The target was a universal stress family protein from Rhodobacterales.

Target sequence: MYKNILVPVAVDHGPHLGEVLGVARAVRAEGGTITVLTVAEAIPPYVSQYLPEGQDAKARDMIREELEGEFQDSPDVEVRVVTGHAGMTIVDFAKTHGVDCIVMHSHRPGLQDYFLGSTAARVVRHAPCSVHVVR

Starting nanobody, numbered sequentially along the chain: QVQLQESGGGLVQPGGSLRLSCAASGRILRNSVDSWFRQAPGKEREFVATALGGGRVKFYADSVQGRFTVSRDNAKNTVYLQMNSLKPEDTAVYYCAIYEENDDGEEYEYWGQGTQVTVSS

Co-folded model of the target and the binder:
Amino acid sequence: MYKNILVPVAVDHGPHLGEVLGVARAVRAEGGTITVLTVAEAIPPYVSQYLPEGQDAKARDMIREELEGEFQDSPDVEVRVVTGHAGMTIVDFAKTHGVDCIVMHSHRPGLQDYFLGSTAARVVRHAPCSVHVVR
Amino acid sequence: QVQLQESGGGLVQPGGSLRLSCAASGRILRNSVDSWFRQAPGKEREFVATALGGGRVKFYADSVQGRFTVSRDNAKNTVYLQMNSLKPEDTAVYYCAIYEENDDGEEYEYWGQGTQVTVSS
Repeated sequence: MYKNILVPVAVDHGPHLGEVLGVARAVRAEGGTITVLTVAEAIPPYVSQYLPEGQDAKARDMIREELEGEFQDSPDVEVRVVTGHAGMTIVDFAKTHGVDCIVMHSHRPGLQDYFLGSTAARVVRHAPCSVHVVR
Repeated sequence: QVQLQESGGGLVQPGGSLRLSCAASGRILRNSVDSWFRQAPGKEREFVATALGGGRVKFYADSVQGRFTVSRDNAKNTVYLQMNSLKPEDTAVYYCAIYEENDDGEEYEYWGQGTQVTVSS
């Protein structure tokens, strides 16, 4: 079905990850790849001025290593961490890495359960590929 | 609008402990950068600690490293600063600052009004 699947995951991903990976595996073509992508916010200047240089890269490495440990029983999954604004970064990543399907959770629990979260809505509107939104 | 309310400050003896809380109201803050700053009388505001990546990554000022711990309880939408082995030079007003991008991609910087910590015998 799809050869290059992207699974965006929030830094506090919670219990919904299994549902999303299940869908990704179900629509994956033979020999296809699944990339789990976490988008970390950039450290704002009023904080970063107090940190040693290279702390953004160090922060990404620390997050990636922890997530890789969480996925060590899933050797079919690659983990990537990038810095940026969630929705636009997911779209840009998909464009630059030849992603042919994004599988993501609607992460808007609260007021109206059937409303799409703004990250998911932005991805659906702007993605260069198929988007599967898990509710 | 998100509003921050600090609490947990007070008077404590040297060597004592306090836990500061910074409760955020309005909406749940996800993927935020949570920071603590402090300001002593007559001094510039200084950085204390920050947490990001859902609390996975933490940085501390050298003066508090090993004594203070920053953390977040996502269910309560609350940031904490656990302060151990307190010293008189830790006396200051402590401020919580949270940076986040909301669901619409807008970036926000929120500050609390501060809570006083006094360390003296």

All structures and binding effects described here were computed rather than measured.

With the binder's Glu100 changed to Gln in the first trial, predicted binding stayed level. This CDR3 residue had only grazed the target's Glu41, and Gln made no steady contact, so its charge seemed to matter little. The starting design remained the parent sequence.

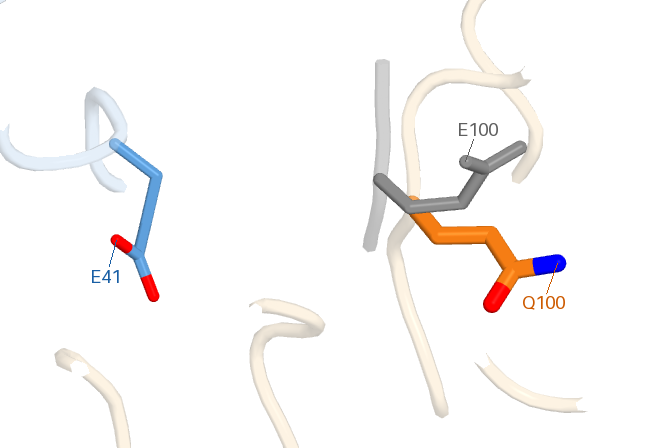
Glu100 to Gln near the target's Glu41, with the old side chain in gray, the new one in orange and target residues in blue. Here and below, any dashes link polar atoms that lie close in one sampled model; the discussion ignores those that don't recur across predictions.

According to the structural model, Gly53 to Ala with Tyr99 to Ala increased binding. In CDR2, the new methyl group at 53 packed against the target's Val11, which Gly had only brushed. In CDR3, Ala99 kept contact with the target's Tyr46 but gave up Pro44. The binder shifted, and its Arg56 gained contacts with the target's Val11 and His13. Either mutation could have been responsible, and both entered the parent sequence.

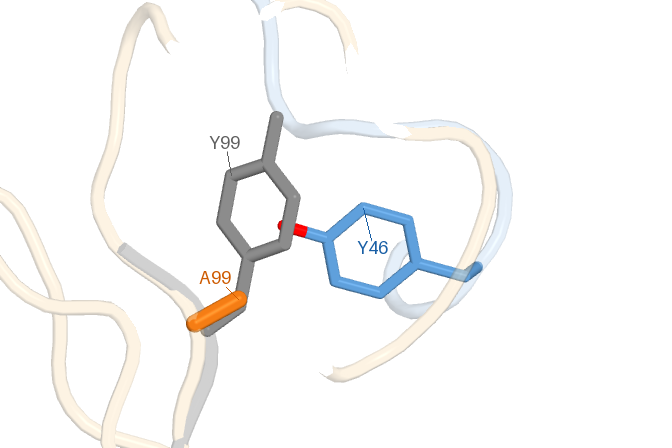
Tyr99 to Ala beside the target's Tyr46, with the old binder laid onto the new pose.

Asn31 to Pro with Gly105 to Ala appeared to have no effect on predicted binding. Position 31 in CDR1 lost a faint contact with the target's Asp12, while position 105 in CDR3 still only skimmed the target's Tyr46. Both seemed peripheral, and neither mutation was kept.

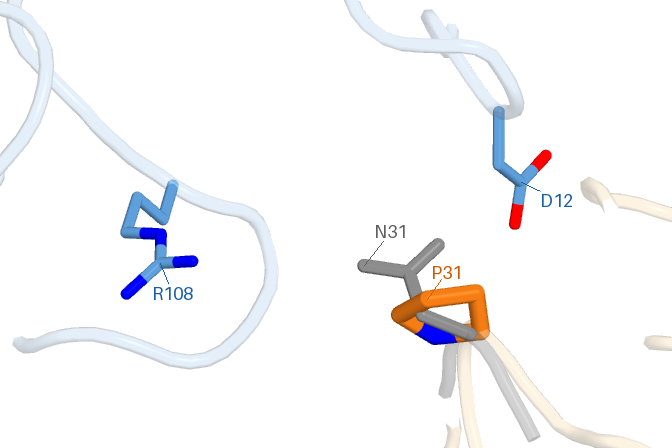
Asn31 to Pro, with the target's Asp12 and Arg108.

The next trial, Leu52 to Phe in CDR2, worsened modelled binding sharply. Leu had rested on the target's Ile43, and the ring also reached Leu51 and Gln55. However, the pose moved, and the binder's Phe47 and Thr50 lost their packing on the target's Leu51 and Val47, respectively. The extra bulk probably disturbed a hydrophobic patch that already fitted well. Leu52 stayed.

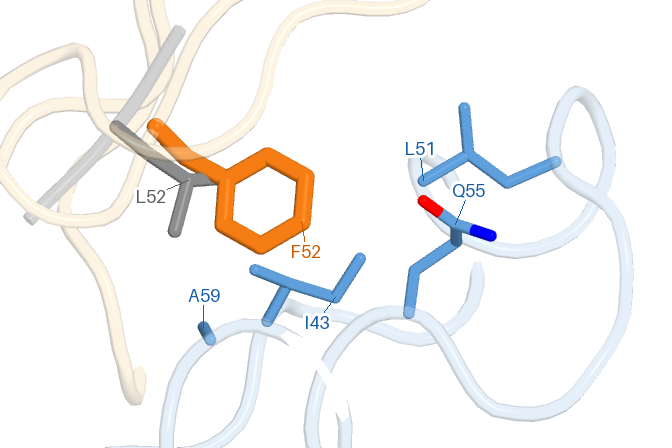
Leu52 to Phe among the target's Ile43, Leu51, Gln55 and Ala59.

With Asn31 to Arg and Val57 to Ile in place, predicted binding fell steeply. Arg31 formed a salt bridge with the target's Asp12. In CDR2, though, Val57 had packed on the target's Ala59, Met62 and Ile63, and Ile retained only Ala59. The binder's nearby Leu52 and Phe59 lost contacts too. A poor fit of the larger side chain against this helix was a plausible cause, although it was not tested alone. The pair was dropped.

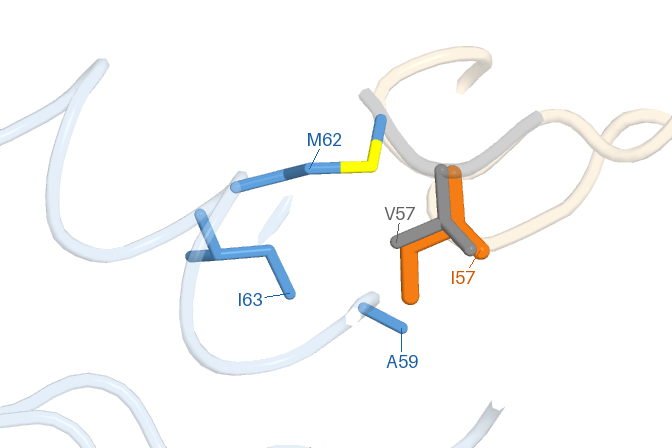
Val57 to Ile against the target's Ala59, Met62 and Ile63.

In the model, Val33 to Gln with Phe59 to Val decreased binding. Gln33 in CDR1 gained hydrogen bonds to the target's backbone at Glu41 and Ala42, and the pose shifted. Phe59 had spanned the target's Ile43, Leu51, Gln55, Lys58 and Met62, whereas Val reached only Leu51 and Gln55. The new polar contacts may not have repaid that lost coverage, and the parent sequence stood.

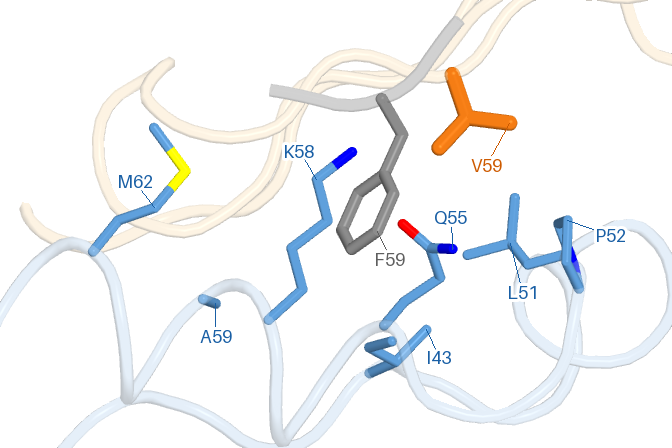
Phe59 to Val, with target residues including Ile43, Leu51, Gln55, Lys58 and Met62.

Arg56 to Ile with Glu101 to Arg appeared to improve predicted binding. Position 56 in CDR2 surrendered its hydrogen bonds and its salt bridges to the target's Glu66 and Glu70, but Ile kept the packing on Val11, Ile63 and Glu66 and added Met62. Glu101 in CDR3 had no steady contact in the parent sequence. Arg there formed a salt bridge with the target's Glu41, hydrogen-bonded to the Ala42 backbone and lay against Pro44. Nonpolar packing and a complementary charge could each have helped, and both mutations were carried forward.

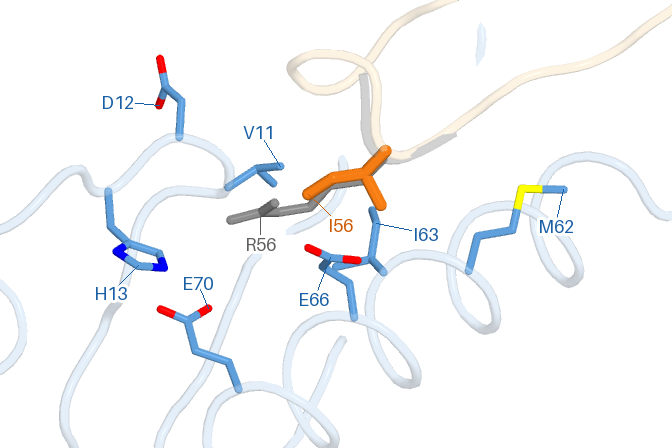
Arg56 to Ile, with target residues including Val11, Met62, Ile63, Glu66 and Glu70.

Another CDR3 trial, Glu107 to Leu with Tyr108 to Gly, tended to worsen modelled binding. Leu107 reached the target's Pro44, but Gly108 could not replace the ring that had packed on the target's Tyr46. The pose shifted, and the binder's Arg101 lost the target's Ala42 and Pro44. The missing ring and a more flexible loop were possible causes. Neither mutation was retained.

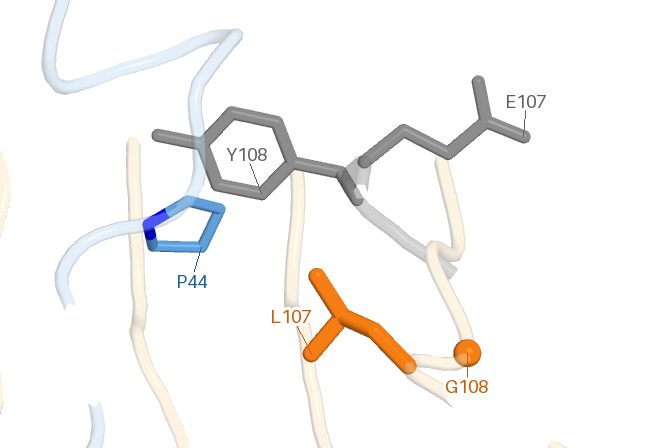
Glu107 to Leu and Tyr108 to Gly near the target's Pro44, with the old binder laid onto the new pose.

With Ala99 to Arg and Glu106 to Val in place, computed binding fell. Val106 lost only a glancing contact with the target's Tyr46. Arg99 added the target's Pro44, but the binder's Arg101 came away from Pro44 and Ala42, and its Tyr108 left Tyr46. The long side chain may have crowded its CDR3 neighbors. The parent sequence was unchanged.

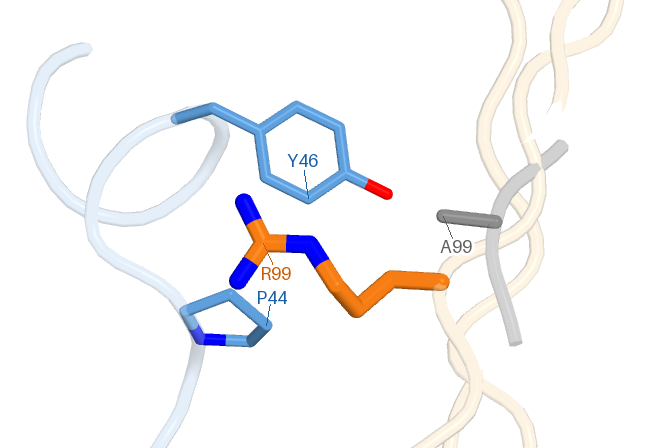
Ala99 to Arg beside the target's Pro44 and Tyr46.

According to the structural model, Phe59 to Trp with Arg101 to Lys decreased binding. In a shifted pose, Trp gained the target's Pro52 but lost Ile43 and Met62. Lys kept the positive charge yet traded all of Arg's contacts for packing on the target's His85. Either loss could have explained the result, and both mutations were discarded.

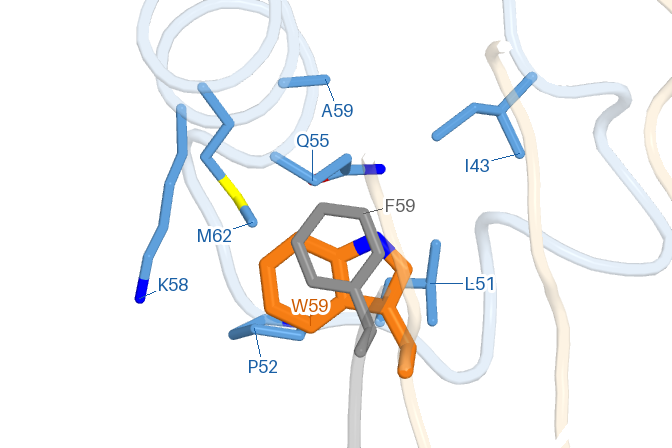
Phe59 to Trp, with target residues including Ile43, Leu51, Pro52 and Met62.

Tyr108 to Asn, made alone, appeared to impair predicted binding. Contact with the target's Tyr46 vanished at this position, the pose moved, and the binder's Arg101 slipped off the target's Pro44. As with Gly earlier, the result suggested that the aromatic ring both covered Tyr46 and helped position CDR3. Tyr108 was retained.

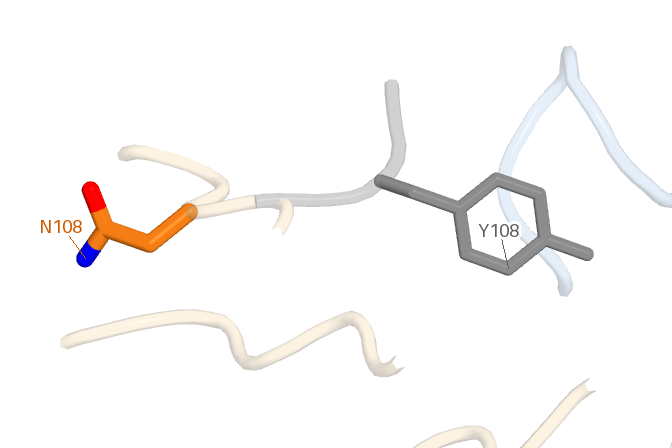
Tyr108 to Asn, with the old binder laid onto the new pose and no target residue close enough to be drawn.

Ala99 to Lys, also on its own, tended to worsen modelled binding. Like Arg at this position, Lys reached the target's Pro44 while the binder's Arg101 lost Pro44 and Ala42, and here the pose also shifted. This supported the inference that a long side chain at 99 competed with Arg101 for space. Ala99 stayed.

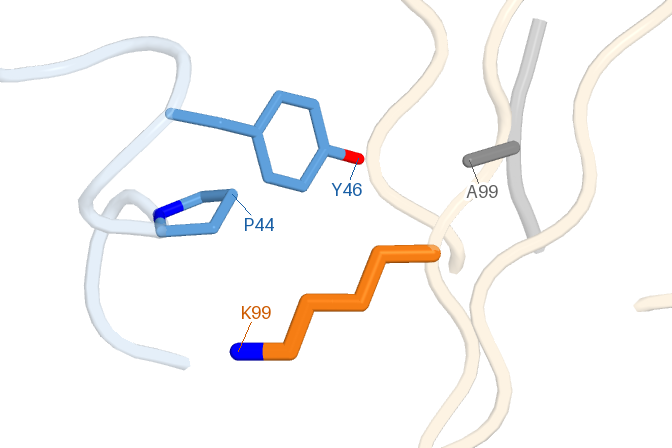
Ala99 to Lys beside the target's Pro44 and Tyr46.

With Ala53 to Trp and Gly105 to Leu in place, predicted binding stayed about level. Ala53 by then only grazed the target, whereas Trp packed on its Val11, Ala40, Ile43 and Ile63. Leu105 remained marginal. The binder's Arg101 lost its salt bridge to the target's Glu41, which may have offset the added packing. The pair was not adopted.

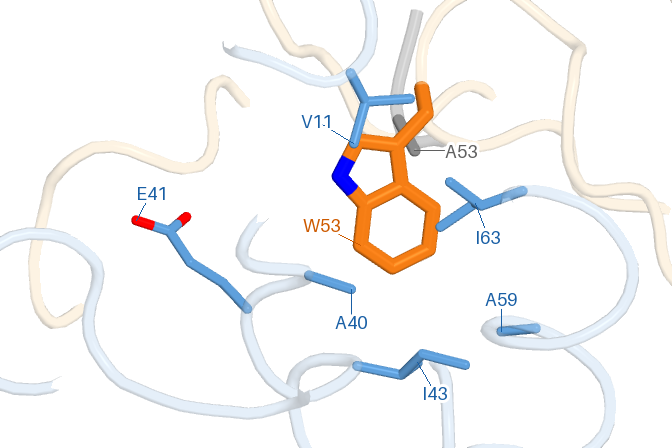
Ala53 to Trp, with target residues including Val11, Ala40, Ile43 and Ile63.

In the model, Arg101 to Tyr left binding essentially unaffected. Tyr gave up the salt bridge and backbone hydrogen bond but packed on the target's Glu41 and Pro44, while the binder's Asp103 gained the target's His85. Covering Glu41 and Pro44, which Lys had not done, may have mattered more than charge. The parent sequence kept Arg.

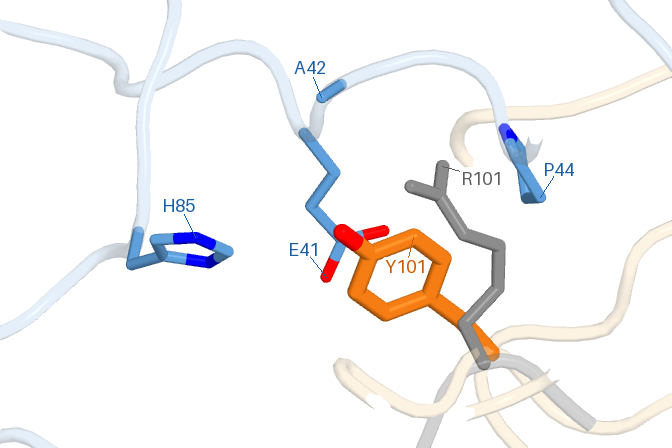
Arg101 to Tyr, with the target's Glu41, Ala42, Pro44 and His85.

Gly54 to Phe appeared to improve predicted binding. Gly at this CDR2 position had made no steady contact, whereas the ring packed on the target's Val11 and Asp12. No other contacts changed, so Phe probably covered unused surface without displacing its neighbors. The mutation was kept.

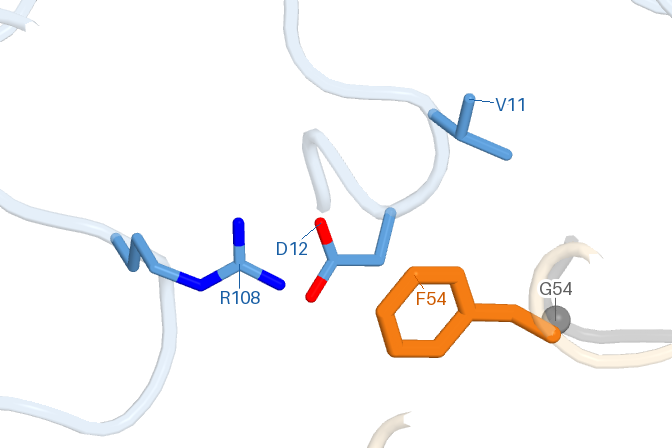
Gly54 to Phe, with the target's Val11, Asp12 and Arg108.

That design was the best overall, with a confidently modelled interface and far better predicted binding than the start. It carried Gly53 to Ala, Gly54 to Phe, Arg56 to Ile, Tyr99 to Ala and Glu101 to Arg.

Final sequence: QVQLQESGGGLVQPGGSLRLSCAASGRILRNSVDSWFRQAPGKEREFVATALAFGIVKFYADSVQGRFTVSRDNAKNTVYLQMNSLKPEDTAVYYCAIAERNDDGEEYEYWGQGTQVTVSS

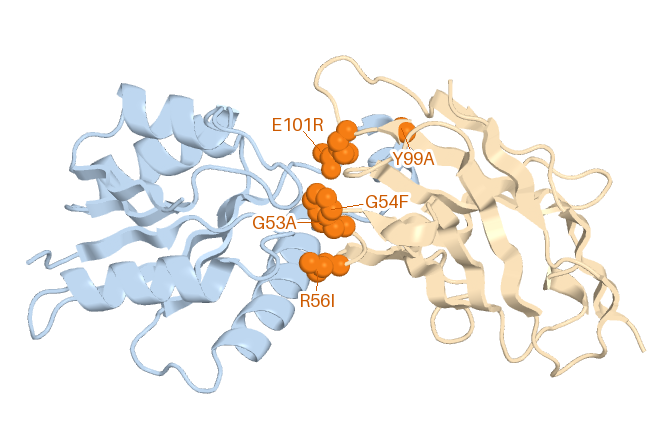
The final complex, with the target in pale blue, the binder in pale orange and side chains that differ from the start as orange spheres.

The predictions favored a largely hydrophobic CDR2 with closely fitted side chains. Phe54 covered the target's Val11 and Asp12, Ile56 and Val57 lay along its helix around Ile63, and Phe59 bridged Ile43, Leu51 and Met62. The binder's framework residues Phe37 and Phe47 supported these by packing on the target's Tyr50. In CDR3, the predictions favored a small residue at 99 and an aromatic ring at 108, both against the target's Tyr46, with Arg or Tyr at 101 over its Glu41 and Pro44.

They argued against Phe at binder position 52, long basic residues at 99 and removal of the ring at 108. Ile at 57, Val or Trp at 59 and Lys at 101 were also suspect, though each was tried only alongside another mutation. Overall, the models favored filling vacant surface while preserving neighboring contacts, and an added salt bridge or a larger side chain was no guarantee of improvement.